# Shaping a nanobody against an integron-associated effector binding protein

The target is a Bacillota protein containing an integron-associated effector binding domain, and the sequence used here may be just one domain of it. The site of interest is a mostly helical surface with adjoining loops and a little strand.

Target sequence: MQTIIIVLDPGELVNPDLDLRYCVPDRIAELTNDSIRDNGYDYIDTEEHKPGPLMGIWLETEDAGENWPAVLNILQMEKFRGNDLSKSAKIYISDHEADDIENCVLVYPQ

Starting nanobody (VHH): DVQLVESGGGLVQPGGSLRLSCAASESISKIILMAWYRQGPGEQRELVAVISTGGTTSYADSVKGRFTISRDNAKNMVYLLMSNLRPEDTAVYYCNRNKTSPWGQGTQVTVSS

Every structure and every effect on binding below is a computed estimate, plausible perhaps, but never measured. Residues are numbered sequentially along each chain, not by an antibody scheme. Edits are always in the nanobody, whose three binding loops are CDR1, CDR2 and CDR3. Each candidate is made from, and compared with, the best design so far, called the current lead.

## 1. S52D

The starting nanobody has no reliably predicted position on the target, so its contacts are unknown. What happens when S52, a small polar residue in CDR2, becomes a negatively charged aspartate?

The candidate comes out behind in the prediction and is dropped. Its placement is also uncertain, so no contact explains the loss.

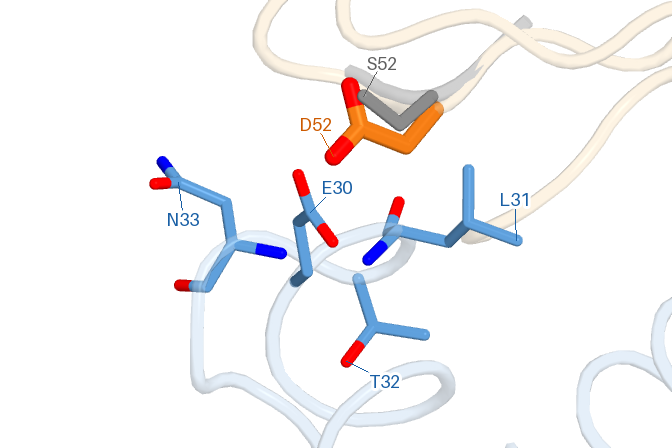
S52D with target E30, L31, T32 and N33, showing the old side chain in gray, the new one in orange and target residues in blue. Here and below, any dashes link polar atoms that lie close in one sampled model; the text counts only contacts that most of the models share.

## 2. L33I

L33 in CDR1 likewise has no known partner. Does it matter if it becomes isoleucine, equally hydrophobic but branched closer to the backbone?

Predicted affinity decreases, and leucine stays. With neither version docked convincingly, the cause remains open.

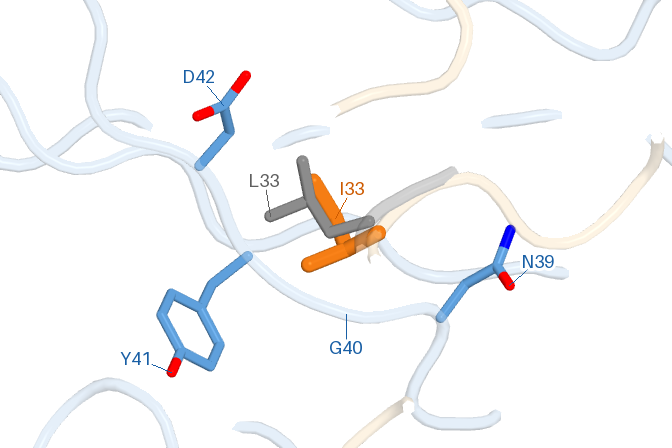
L33I with target N39, G40, Y41 and D42, the old binder overlaid on the new pose.

## 3. N98Y

In CDR3, N98 carries a small amide with no assignable contacts. How does the large aromatic ring of tyrosine fare in its place?

It comes out behind the current lead in the prediction and is set aside. The model still finds no dependable arrangement that could show why.

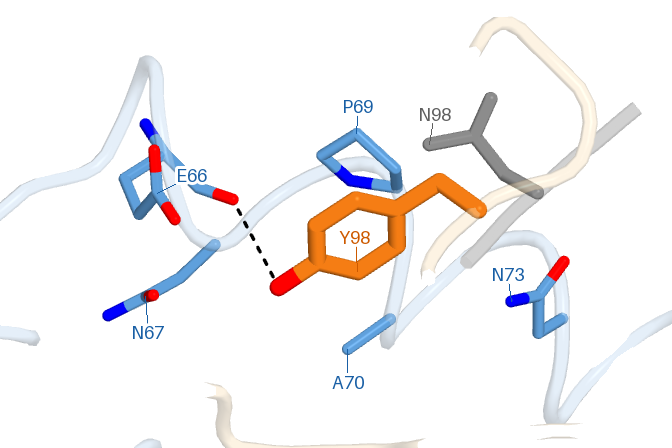
N98Y with target E66, N67, P69, A70 and N73.

## 4. N98L

What if the same N98, its partners still unknown, becomes leucine, which is similar in size but nonpolar?

Again predicted affinity decreases, and the docking stays unresolved. This position may prefer a polar residue, though no contact confirms that. The starting design remains the current lead.

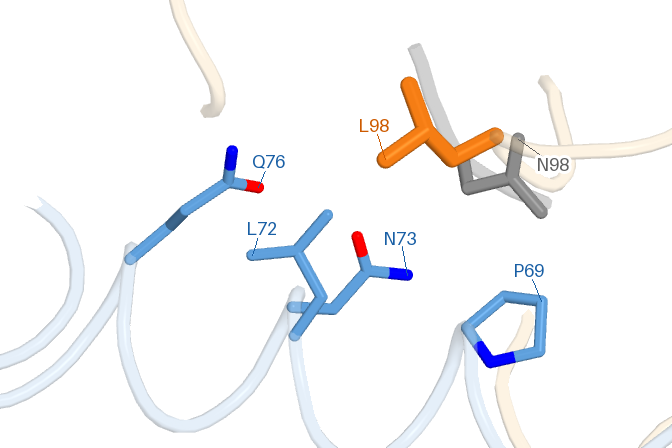
N98L with target P69, L72, N73 and Q76.

## 5. R97K

R97 in CDR3 also lacks established contacts. What follows from lysine, which keeps the positive charge but trades a broad guanidinium group for a compact amine?

Predicted affinity increases, and R97K is carried forward. The nanobody now takes a defined position, with K97 forming a salt bridge to target E66. Since arginine is positive too, the advantage probably lies in lysine's shape or flexibility.

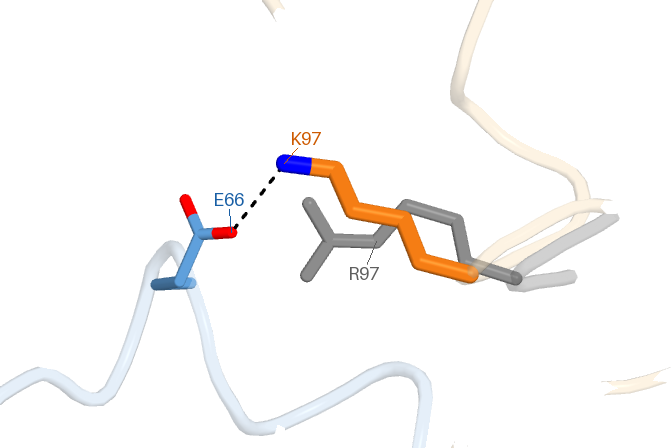
R97K with target E66.

## 6. V50G

In the current lead, V50 of CDR2 only grazes target N73 and M77. What does removing its side chain, by an edit to glycine, do?

This candidate falls far behind in the prediction and loses its defined placement, so valine stays. Such light contacts hardly explain the drop. Valine may support neighboring nanobody residues, or glycine may leave the backbone too flexible.

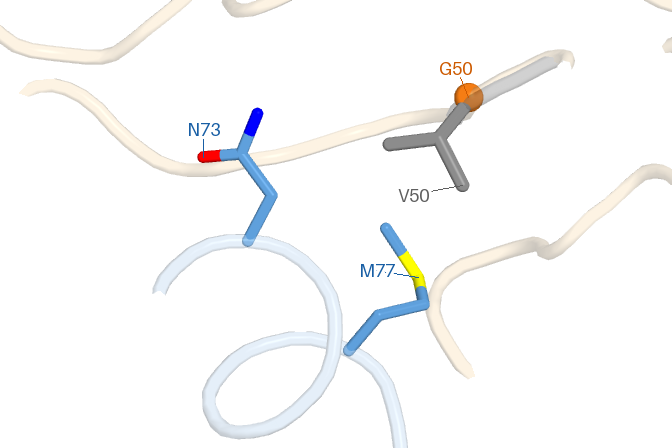
V50G overlaid on the earlier pose, with target N73 and M77.

## 7. N98W

With K97 in place, N98 rests against target P69. Aromatic rings often stack on proline, so how does tryptophan do here?

Predicted affinity decreases sharply, and the complex can no longer be modelled with confidence. Bulk could contribute, but the smaller leucine also lost in the starting design, as did tyrosine. A preference for a compact polar residue would fit all three results, and N98 is retained.

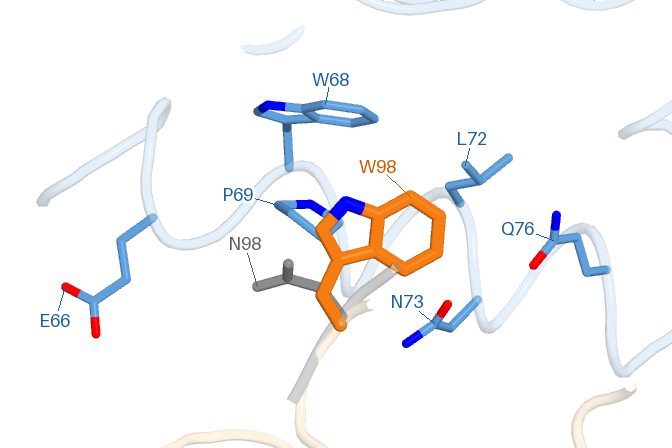
N98W with target E66, W68, P69, L72, N73 and Q76.

## 8. T100Y

Further along CDR3, T100 makes no consistent contact with the target. What comes of putting a tyrosine there?

The candidate comes out far ahead in the prediction, making R97K+T100Y the current lead. Y100 lies against target W68, P69 and L72. Its broad ring probably reaches and covers a hydrophobic patch for which threonine is too short.

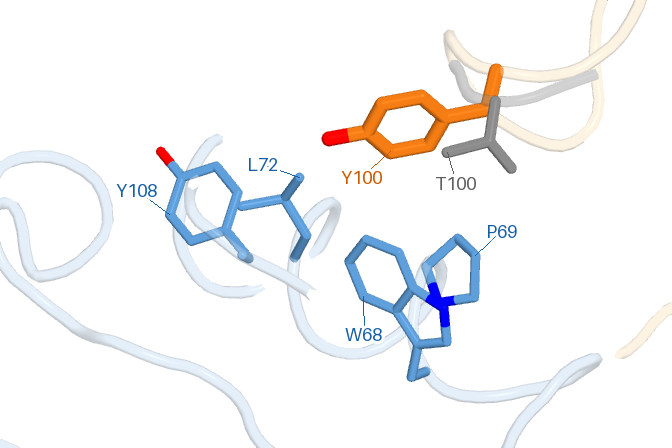
T100Y with target W68, P69, L72 and Y108.

## 9. Y100K

Lysine also has a long reach, with a flexible carbon chain and a charged tip. What happens when it replaces Y100 against target W68, P69 and L72?

Predicted affinity decreases steeply, and no trustworthy binding geometry remains. Length alone seems insufficient: lysine has no flat face to offer, and its charge is costly to bury. Tyrosine is kept.

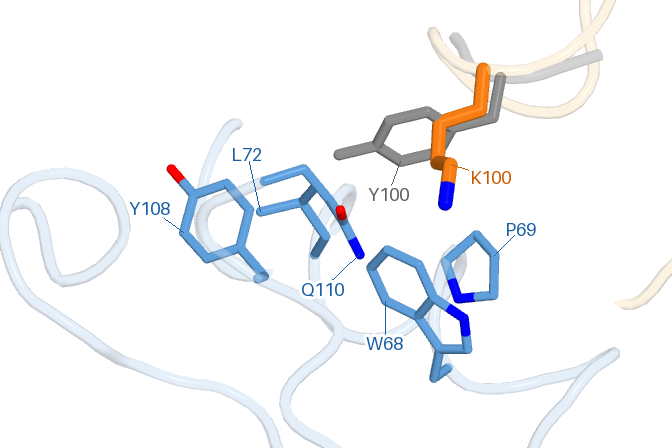
Y100K with target W68, P69, L72, Y108 and Q110.

## 10. S52K

Back in CDR2, S52 just brushes target L31. How does the design respond to a longer, positively charged lysine?

It comes out far behind in the prediction, with its placement uncertain, and the edit is discarded. Aspartate also lost here in the starting design, so charge of either sign may be unwelcome. Lysine may also be too long for the space.

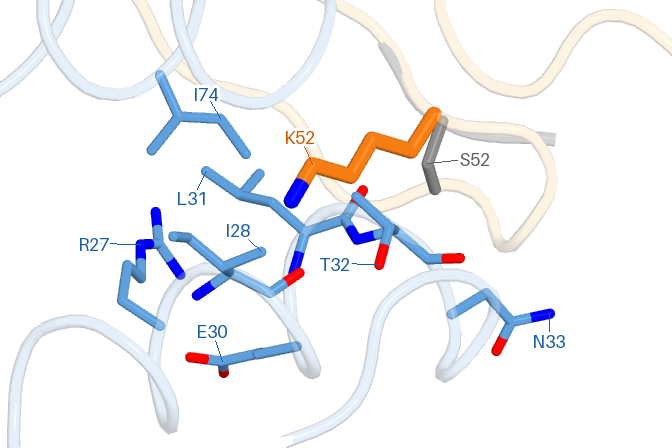
S52K overlaid on the earlier pose, with target residues including E30, L31, T32 and N33.

## 11. T56V

T56 in CDR2 sits against target L31. What is the effect of valine, which keeps the branched shape but swaps a hydroxyl for a methyl group?

Predicted affinity is essentially unchanged, and the current lead keeps T56. V56 meets target L31 much as threonine does, suggesting that the hydroxyl matters little to this contact.

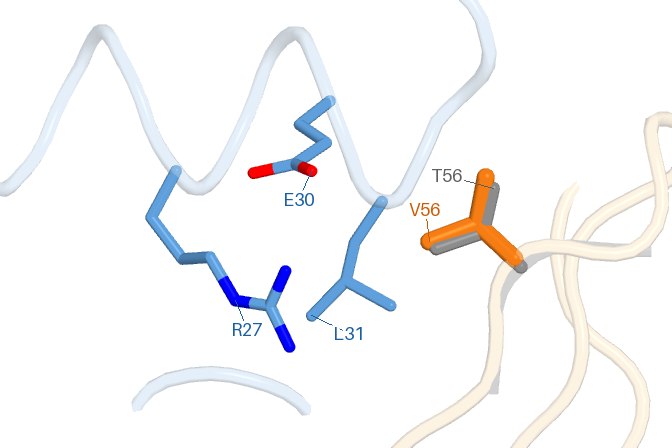
T56V with target R27, E30 and L31.

## 12. S58R

S58 in CDR2 touches target L31 and hydrogen-bonds to target E78. What does a positive arginine do beside that acidic residue?

The result is a large decrease in predicted affinity, with no reliable docking, so serine stays. Opposite charges help only when the geometry allows them to pair, and arginine probably overfills a spot where serine already reaches its partner.

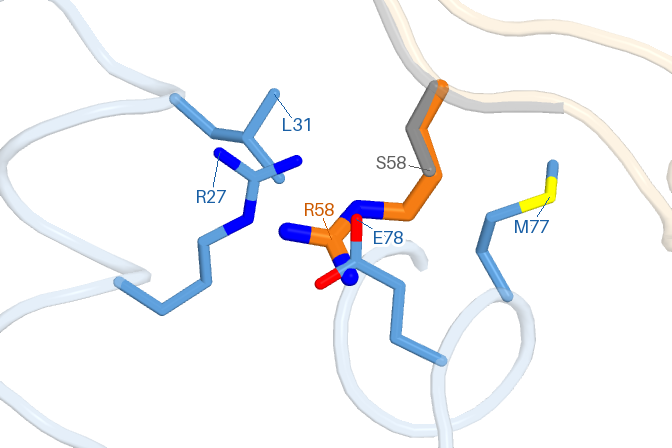
S58R overlaid on the earlier pose, with target R27, L31, M77 and E78.

## 13. L33R

L33 in CDR1 now nestles against target A70 and I74. How does arginine, longer and charged, compare?

Arginine comes out far behind in the prediction and leaves the nanobody without a settled position. Both target partners are nonpolar, so they likely accommodate a charge poorly. The earlier loss with isoleucine hints that shape matters too, and L33 remains.

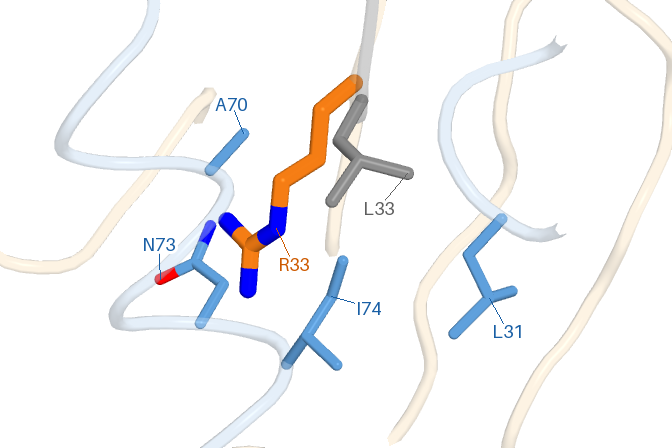
L33R overlaid on the earlier pose, with target L31, A70, N73 and I74.

## 14. S52N

S52 still makes only glancing contact with target L31. What changes with asparagine, a somewhat longer, neutral amide?

Predicted affinity increases, and S52N joins the current lead. N52 hydrogen-bonds to the backbone of target E30 and L31 and presses against that leucine, while the nanobody's T56 loses its own contact with it.

The likely advantage is a hydrogen-bond donor of suitable length. Aspartate is similar in size but cannot normally donate to backbone carbonyls, and lysine is much longer and charged. Aspartate was tried before the other edits, however, so that comparison is loose.

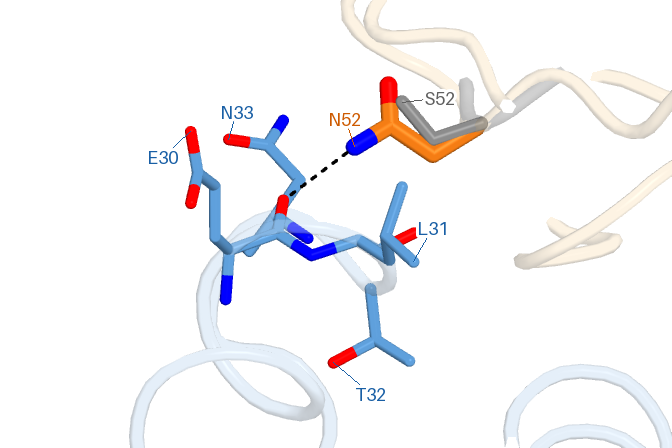
S52N with target E30, L31, T32 and N33.

## 15. Y100V

Y100 continues to cover target W68, P69 and L72. How does valine, smaller but wholly nonpolar, fare on this patch?

It lands far behind in the prediction and is not kept. V100 only skims target W68, P69 and Q110. Elsewhere, the nanobody's I32 loses its packing against target A70, and its T53 loses a hydrogen bond to target N33. The tyrosine ring thus appears to help seat the other loops as well.

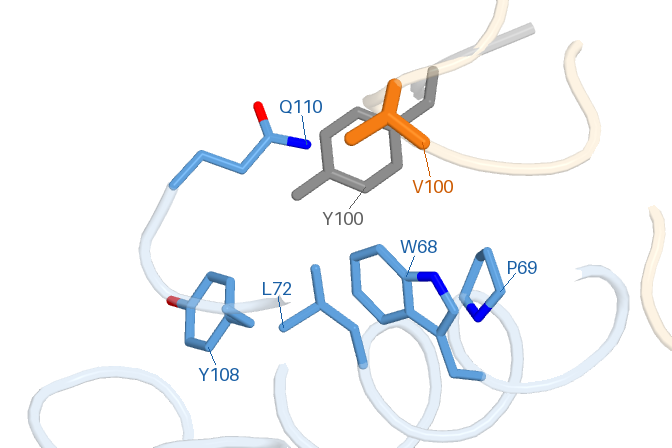
Y100V with target W68, P69, L72, Y108 and Q110.

## 16. K97N

K97 forms a salt bridge with target E66 and, through its own backbone, a hydrogen bond with target N73. What happens with the shorter, uncharged asparagine?

Predicted affinity decreases greatly, so lysine stays. N97 makes neither bond and has only faint contact with target P69 and N73.

Other contacts shift too. The nanobody's L47 now meets target Q76, and its K99 pairs with target E66 and rests on target P69. Meanwhile, N52 loses its hydrogen bond to target E30, T53 its bond to target N33, and N98 its contact with target P69. The substitute salt bridge does not make up the loss, perhaps because K97 pairs in a way that keeps the remaining contacts aligned.

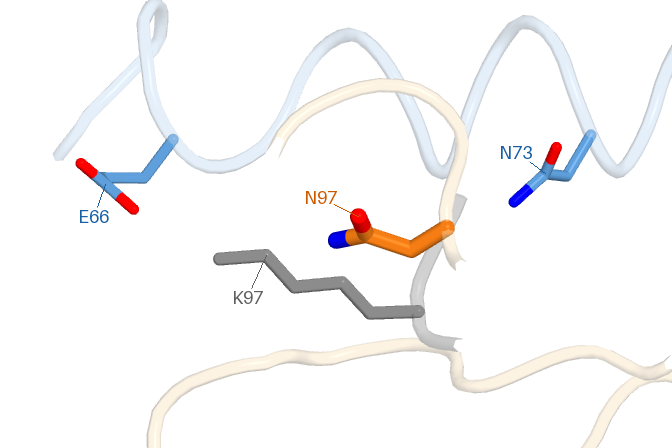
K97N with target E66 and N73.

## What this target wants from a binder

The best design overall is S52N+R97K+T100Y, which comes out far ahead of the start in the prediction and has a confidently modelled interface.

Final sequence: DVQLVESGGGLVQPGGSLRLSCAASESISKIILMAWYRQGPGEQRELVAVINTGGTTSYADSVKGRFTISRDNAKNMVYLLMSNLRPEDTAVYYCNKNKYSPWGQGTQVTVSS

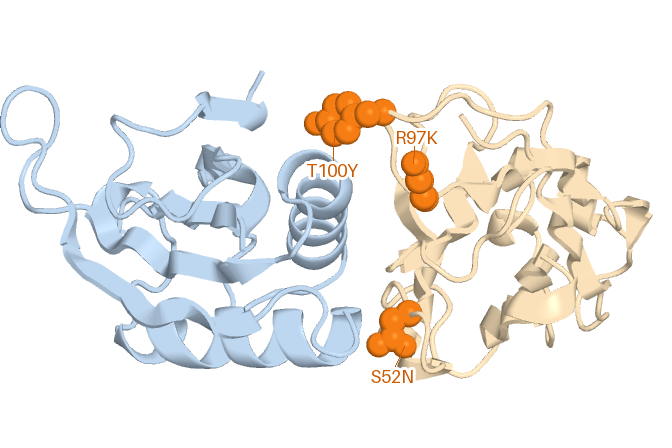
The whole final complex, with the target in pale blue, the nanobody in pale orange and the side chains of S52N+R97K+T100Y as orange spheres.

In CDR3, the predictions favor lysine at 97 to pair with target E66, a compact polar asparagine at 98 beside target P69, and an aromatic tyrosine at 100 over target W68, P69 and L72.

In CDR2, they favor small, neutral hydrogen-bonding residues: N52 for the backbone of target E30 and L31, and S58 for target E78. Position 56 accepts threonine or valine, at least alongside S52. In CDR1, leucine at 33 suits the nonpolar target residues A70 and I74.

Several unedited nanobody residues complete the modelled interface, though their preferences are untested. I32 lies against target T32, S35, I36, N67 and A70, and T53 hydrogen-bonds to target N33. From the framework, Y37 hydrogen-bonds to target N73, while L47 rests on target N73 and M77.

The predictions argue against charged residues at 33 and 52, glycine at 50, arginine at 58, and leucine or large aromatics at 98. They also disfavor trading K97 for arginine or asparagine, and giving up the ring at 100 for a short or charged side chain.